Reading a minibinder's interface with a RelE/ParE family toxin

The starting design is a 72-residue minibinder with three helices, modelled against the helical face of a type II toxin-antitoxin system toxin of the RelE/ParE family, from Bacillota. All structures and binding effects here are computed, so however plausible they seem, they remain unmeasured predictions.

Target sequence: MKFQIELTERADRDLRNIFLYIALDLGSSKNAEKQVNRLWTAIHSLNELPERYRRYEKEPWYSRGIRIFPIDNYVALYIPYTEEQIVRIVMIMYSGRDISEQLNMV

Starting binder: DEEKIMKEILEIFKREDDAEKFKKEVKELLKKHGYEFYPEEPKGLSPMMRMLAYLIPALRYLRAEKEKRKRQ

Binder helix 1 lays L10, F13 and K14 across target R16, F19, L20, A23 and L24, and D17 in the following loop forms a salt bridge with target R16. On binder helix 3, M48 meets target D12 and R16, M49 rests on target W40, and L52, L55, I56 and L59 gather around target F19. Farther along, binder R60 and R63 pair with target E33. Each round mutates the working design, the best binder so far, and is judged against it.

Round 1 makes E16K and D17V in the loop after helix 1, and the variant underperforms in silico. Binder E16 only grazes target R16, while the new lysine packs against it, and binder L45 gains contact with target W40. Valine, however, cannot maintain the salt bridge from D17 to target R16. Removing an acid and adding a base beside an arginine probably makes a poor charge match. Neither mutation is kept.

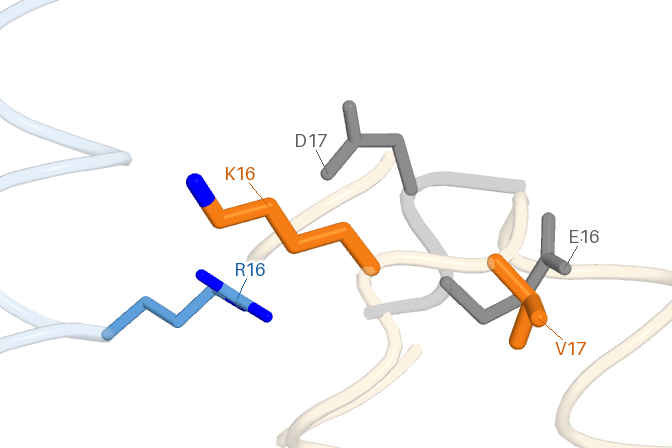
E16K and D17V near target R16, with old side chains in gray, new ones in orange and target residues in blue. These views use one predicted model apiece and draw its polar contacts as dashes; the description keeps to bonds found in a majority of the models.

In round 2, M49K and R63Y on helix 3 come out far behind in the prediction. Binder M49 covers target W40, while R63 hydrogen-bonds to target S29, lies against K30 and forms a salt bridge with E33. The variant has no reliable placement, so its contacts are unknown. Putting a charge on a greasy contact and removing one from an ion pair could both be costly.

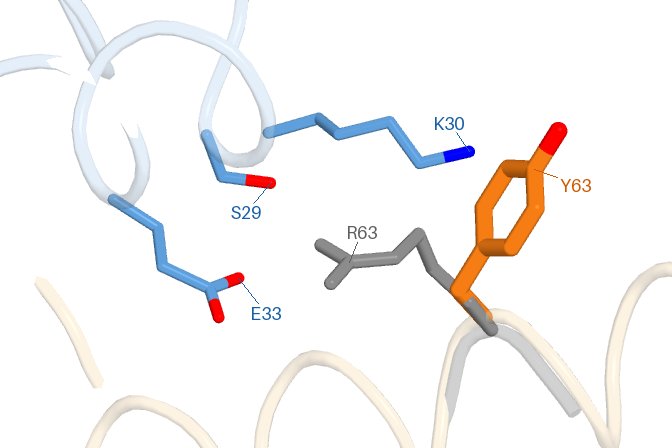
R63Y beside target S29, K30 and E33.

Round 3 pairs L10I in helix 1 with L45E in the loop before helix 3, and predicted affinity is higher. Isoleucine retains the leucine's packing on target A23 and L24, although both it and binder I56 lose touch with target F19. Binder L45 has no lasting contact, whereas glutamate there hydrogen-bonds to target H44. That bond may explain the gain, but the mutations are not tested apart. Both enter the working design.

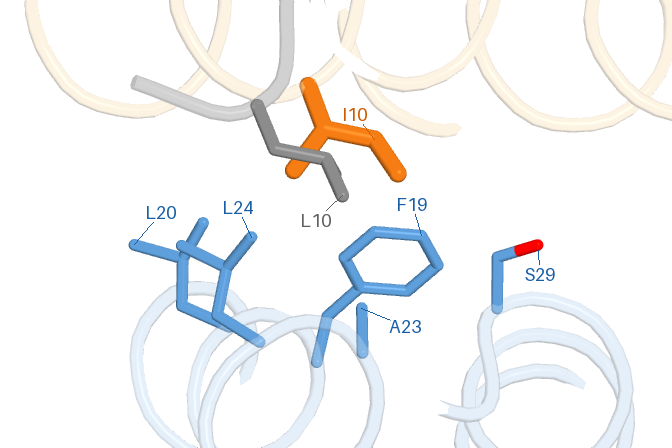
L10I with target F19, L20, A23, L24 and S29.

For round 4, E11L and K14Y in helix 1, the predicted effect is strongly negative. Binder E11 merely brushes target L24, but K14 packs on target L20 and makes a backbone hydrogen bond to R16. No dependable pose emerges for the variant. A lysine's flexible stem can lie along a leucine, and a rigid tyrosine ring may fit that space less well.

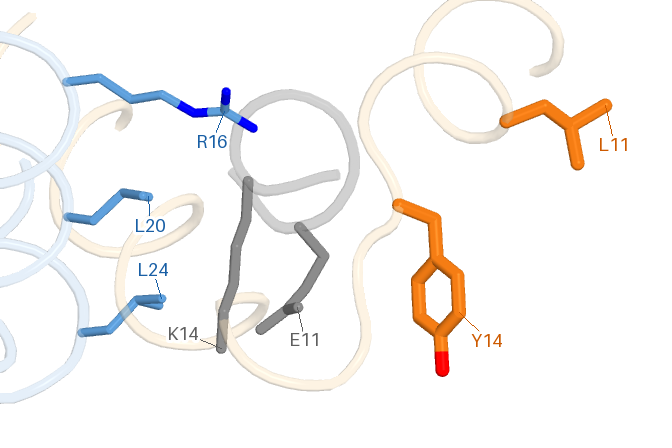
K14Y and E11L, overlaid on the earlier pose, with target R16, L20 and L24.

Round 5 introduces F13Q in helix 1 and E16D in the next loop, and the variant badly underperforms in silico. Binder F13 packs against target R16, F19 and L20, while E16 has only a glancing contact with target R16. The variant cannot be placed with confidence. Losing the ring seems the likelier cause, since glutamine offers little to a nonpolar patch.

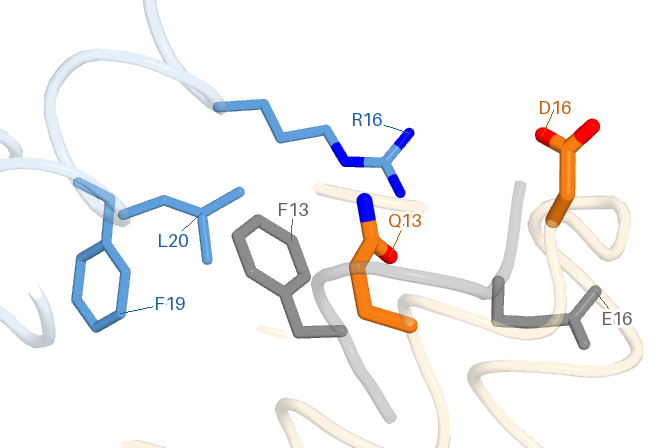
F13Q and E16D on the earlier pose, near target R16, F19 and L20.

With D17G in the loop and R63E on helix 3, round 6 gives much lower predicted affinity. These mutations remove the binder's salt bridges from D17 to target R16 and from R63 to target E33, and the pose becomes uncertain. Glycine has no side chain to offer, and glutamate would be expected to repel target E33.

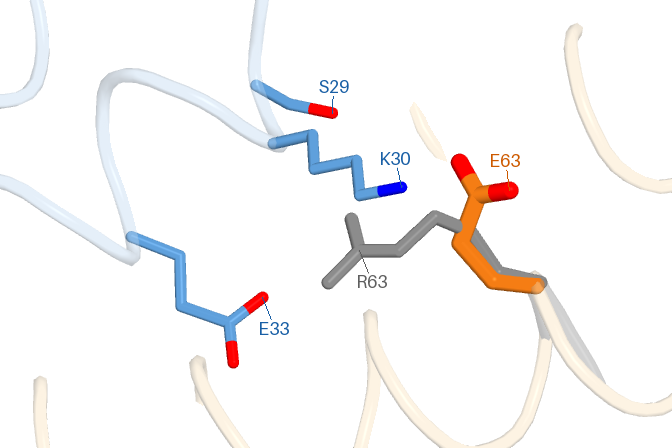
R63E, superimposed on the earlier pose, with target S29, K30 and E33.

Round 7 combines F13D in helix 1 with I56H in helix 3, and the pair finishes far behind in the prediction. Binder I56 packs on target E33 before the change; afterwards no trustworthy complex is found. Aspartate might seem a natural partner for target R16, but it gives up the ring that also covers target F19 and L20. That loss probably matters, though the histidine may contribute.

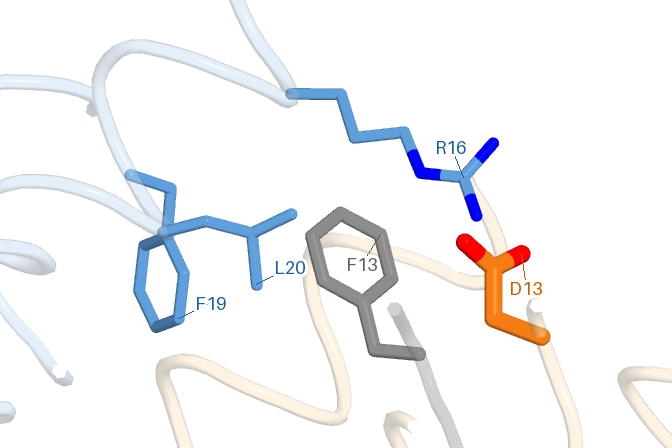
F13D on the earlier pose, beside target R16, F19 and L20.

Round 8 makes R60E and R63K on helix 3, with a large negative predicted effect. Both binder arginines pair with target E33 beforehand. Now E60 has no stable contact, K63 just grazes target S29, and the binder shifts. Binder I56 regains target F19, but F13 loses it, and binder S46 loses a hydrogen bond to target D12. A positive charge at 63 is apparently insufficient, at least with an acid at 60.

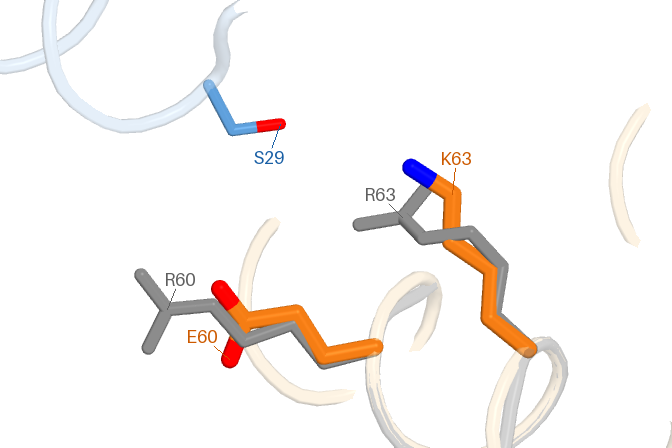
R63K and R60E near target S29, with the old binder laid onto the new pose.

In round 9, M48I, R60N and K70E, all on helix 3, together outperform the working design in silico. Binder M48 packs on target D12, and isoleucine reaches target R16 as well. N60 gives up the salt bridge and only skims target E33, while position 70 has no regular contact in either form. The branched side chain at 48 may fit better, but its share is unknown. Arginine at 60 is dispensable in this combination, and all three mutations carry forward.

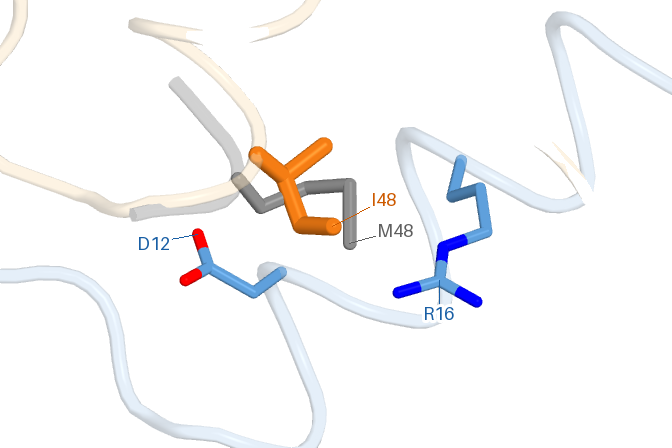
M48I against target D12 and R16.

Round 10 places L52K and L59T on helix 3, and predicted affinity is far lower. Binder L52 packs on target F19, whereas L59 only lightly touches target F19, S29 and E33. The variant has no convincing pose. Both mutations make this helix face more polar, and burying a lysine's charge against a phenylalanine is plausibly the greater penalty.

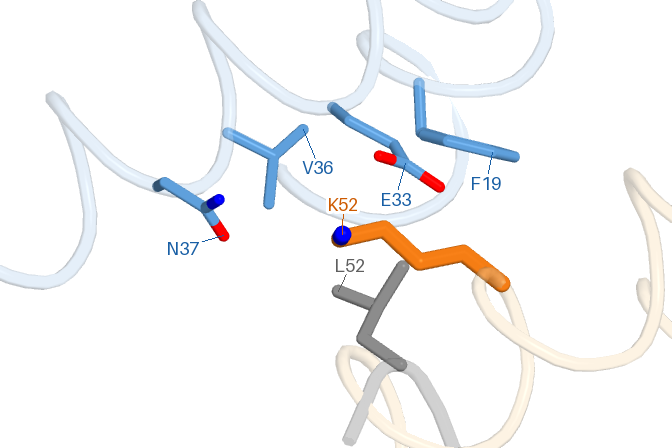
L52K among target F19, E33, V36 and N37.

Round 11 brings E11R in helix 1 and L55M, L59F and R63H in helix 3, and the variant lands well behind in the prediction. Methionine preserves the packing of binder L55 on target F19, but R11 and F59 lose even the light contacts of their predecessors. H63 holds none of the arginine's contacts with target S29, K30 and E33. This looks like the main loss, as histidine is shorter and mostly uncharged.

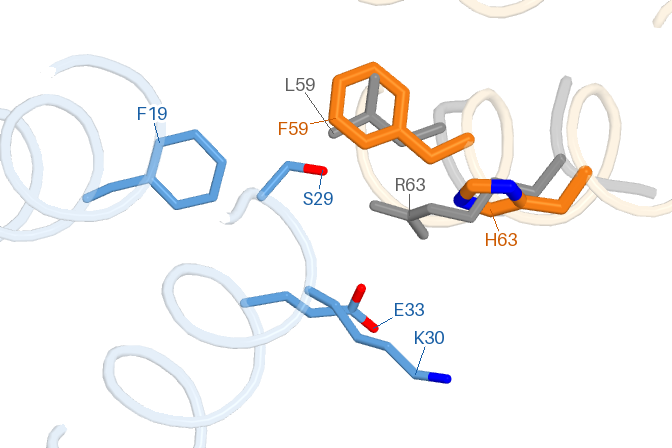
R63H and L59F with target F19, S29, K30 and E33.

Round 12 makes F13W in helix 1 and P47E, L55W and R63N in helix 3; the predicted effect is sharply negative. Binder F13 and L55 both pack on target F19, P47 skims target D12, and R63 pairs with target E33. The variant's placement is unresolved. Two tryptophans may overcrowd target F19, but losing the arginine is an equally reasonable explanation.

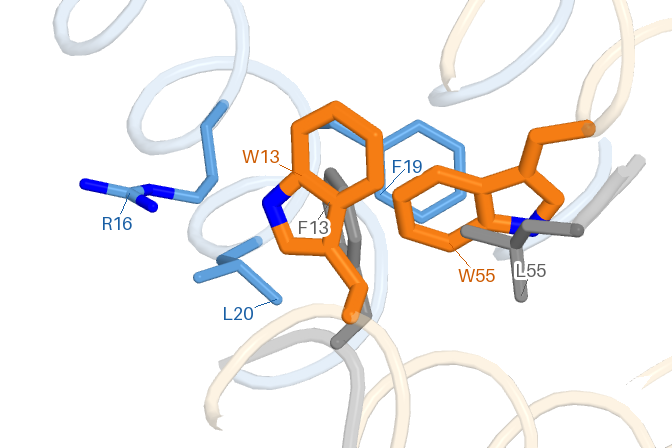
F13W and L55W around target R16, F19 and L20.

In round 13, I5L in helix 1 and the loop mutation Y38N come out ahead in the prediction. Neither binder position makes a persistent target contact before or after, so the contacts do not explain the result. An effect on the binder's own fold is possible, since leucine favors helices and asparagine suits many turns. The working design takes both.

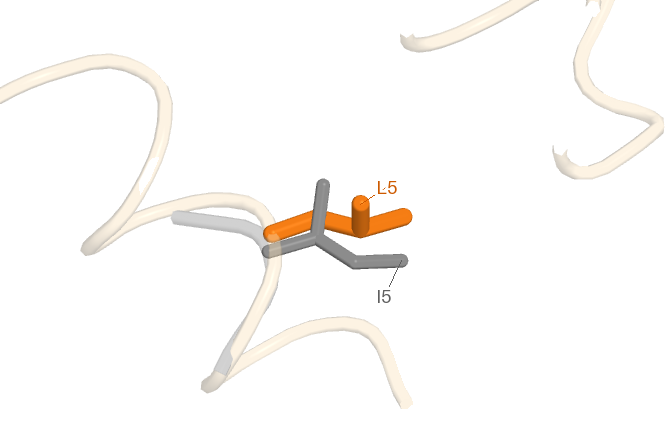
I5L, with no target residue close enough to be drawn.

Round 14 tries F13L in helix 1 and I48R in helix 3, which underperform by a wide margin in silico. Binder L13 keeps the backbone bond to target R16 and the packing on F19 and L20, but no longer packs on R16. Binder R48 adds salt bridges to target E9 and D12 and packing on target R13, yet brings its charge close to target R16.

Elsewhere, binder E16 loses a backbone bond to target R16, M49 loses target L7, and L52 loses target V36. The new ion pairs seem not to repay the repulsion and poorer fit.

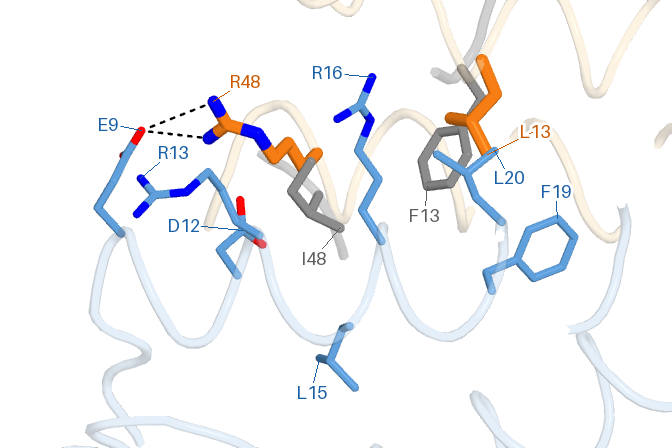
I48R and F13L with target E9, D12, R13, L15, R16, F19 and L20.

Round 15 puts S46D and P47E at the entrance to helix 3, and predicted affinity is much lower. Binder S46 packs on target L7 and hydrogen-bonds to D12, which binder P47 also brushes. The variant adopts a different pose, with D46 just reaching target W40 and E47 making no steady contact. Two acids probably sit poorly beside target D12, and aspartate cannot ordinarily donate the serine's hydrogen bond.

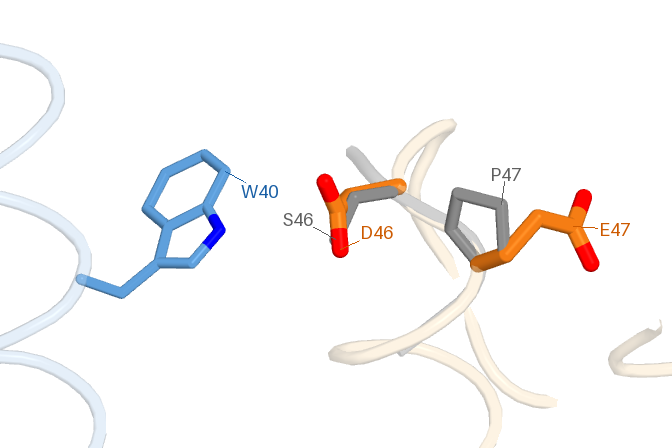
S46D and P47E near target W40, with the old binder overlaid on the new pose.

Round 16 combines E11M in helix 1, A19P and H33N in helix 2, and I48V in helix 3, for a positive predicted effect. Methionine turns the glutamate's faint contact with target L24 into real packing. Binder V48 still packs on target D12 and R16 and adds a backbone hydrogen bond to D12. Binder positions 19 and 33 have no sustained target contact either way. The two interface changes are plausible contributors, though neither is isolated, and all four mutations are kept.

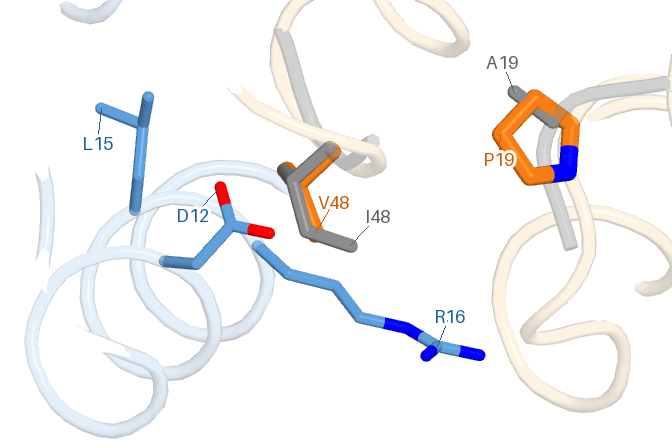
I48V and A19P, shown with target D12, L15 and R16.

Round 17 makes K43R in the loop and L55Q, L59A and R63Q in helix 3, and the variant falls far behind in the prediction. Binder K43 and L59 have only marginal contacts, but L55 covers target F19 and R63 engages target S29, K30 and E33. No reliable pose results. The glutamines remove both hydrophobic cover and a charged partner, which likely accounts for much of the decline.

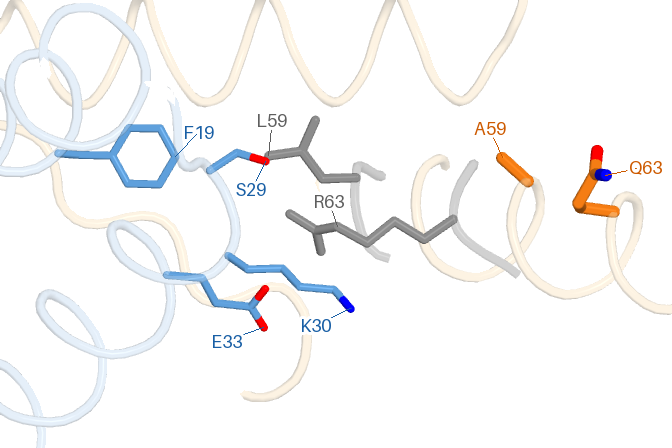
R63Q and L59A on the earlier pose, with target F19, S29, K30 and E33.

The best design is the one from round 16, which far outperforms the start in silico and has a confidently predicted interface. It carries I5L, L10I, E11M, A19P, H33N, Y38N, L45E, M48V, R60N and K70E.

Final binder: DEEKLMKEIIMIFKREDDPEKFKKEVKELLKKNGYEFNPEEPKGESPVMRMLAYLIPALNYLRAEKEKRERQ

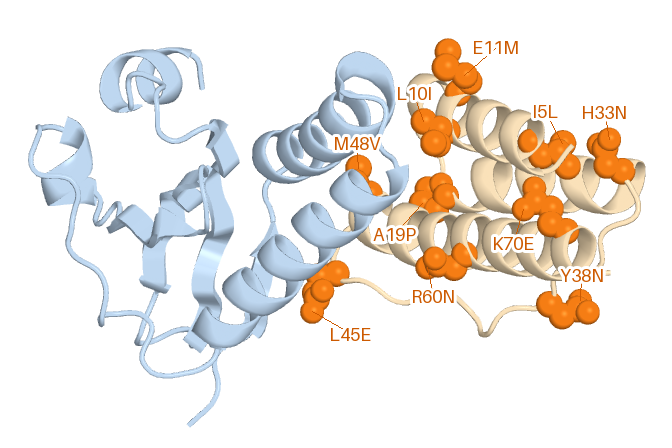
The final complex, with the target in pale blue, the binder in pale orange and side chains that differ from the start as orange spheres.

Because mutations always arrive in groups, the preferences at single positions are inferences. The predictions favor a nonpolar center: binder F13, L52 and L55 around target F19, with I10, M11 and the stem of K14 covering target L20, A23 and L24. Binder M49 extends this surface over target L7, L15, W40 and H44. A compact branched residue at binder 48 suits the space by target D12 and R16.

Around that center, the predictions favor matched polar partners: binder D17 for target R16, S46 for target D12, E45 for target H44, and R63 for target S29 and E33. Every variant replacing binder F13 or R63 falls far behind, whereas position 60 accepts asparagine, which hydrogen-bonds to target E33 in the final model. They disfavor charged, polar or oversized side chains against target F19, added positive charge beside target R16, and added acids facing target D12 or E33.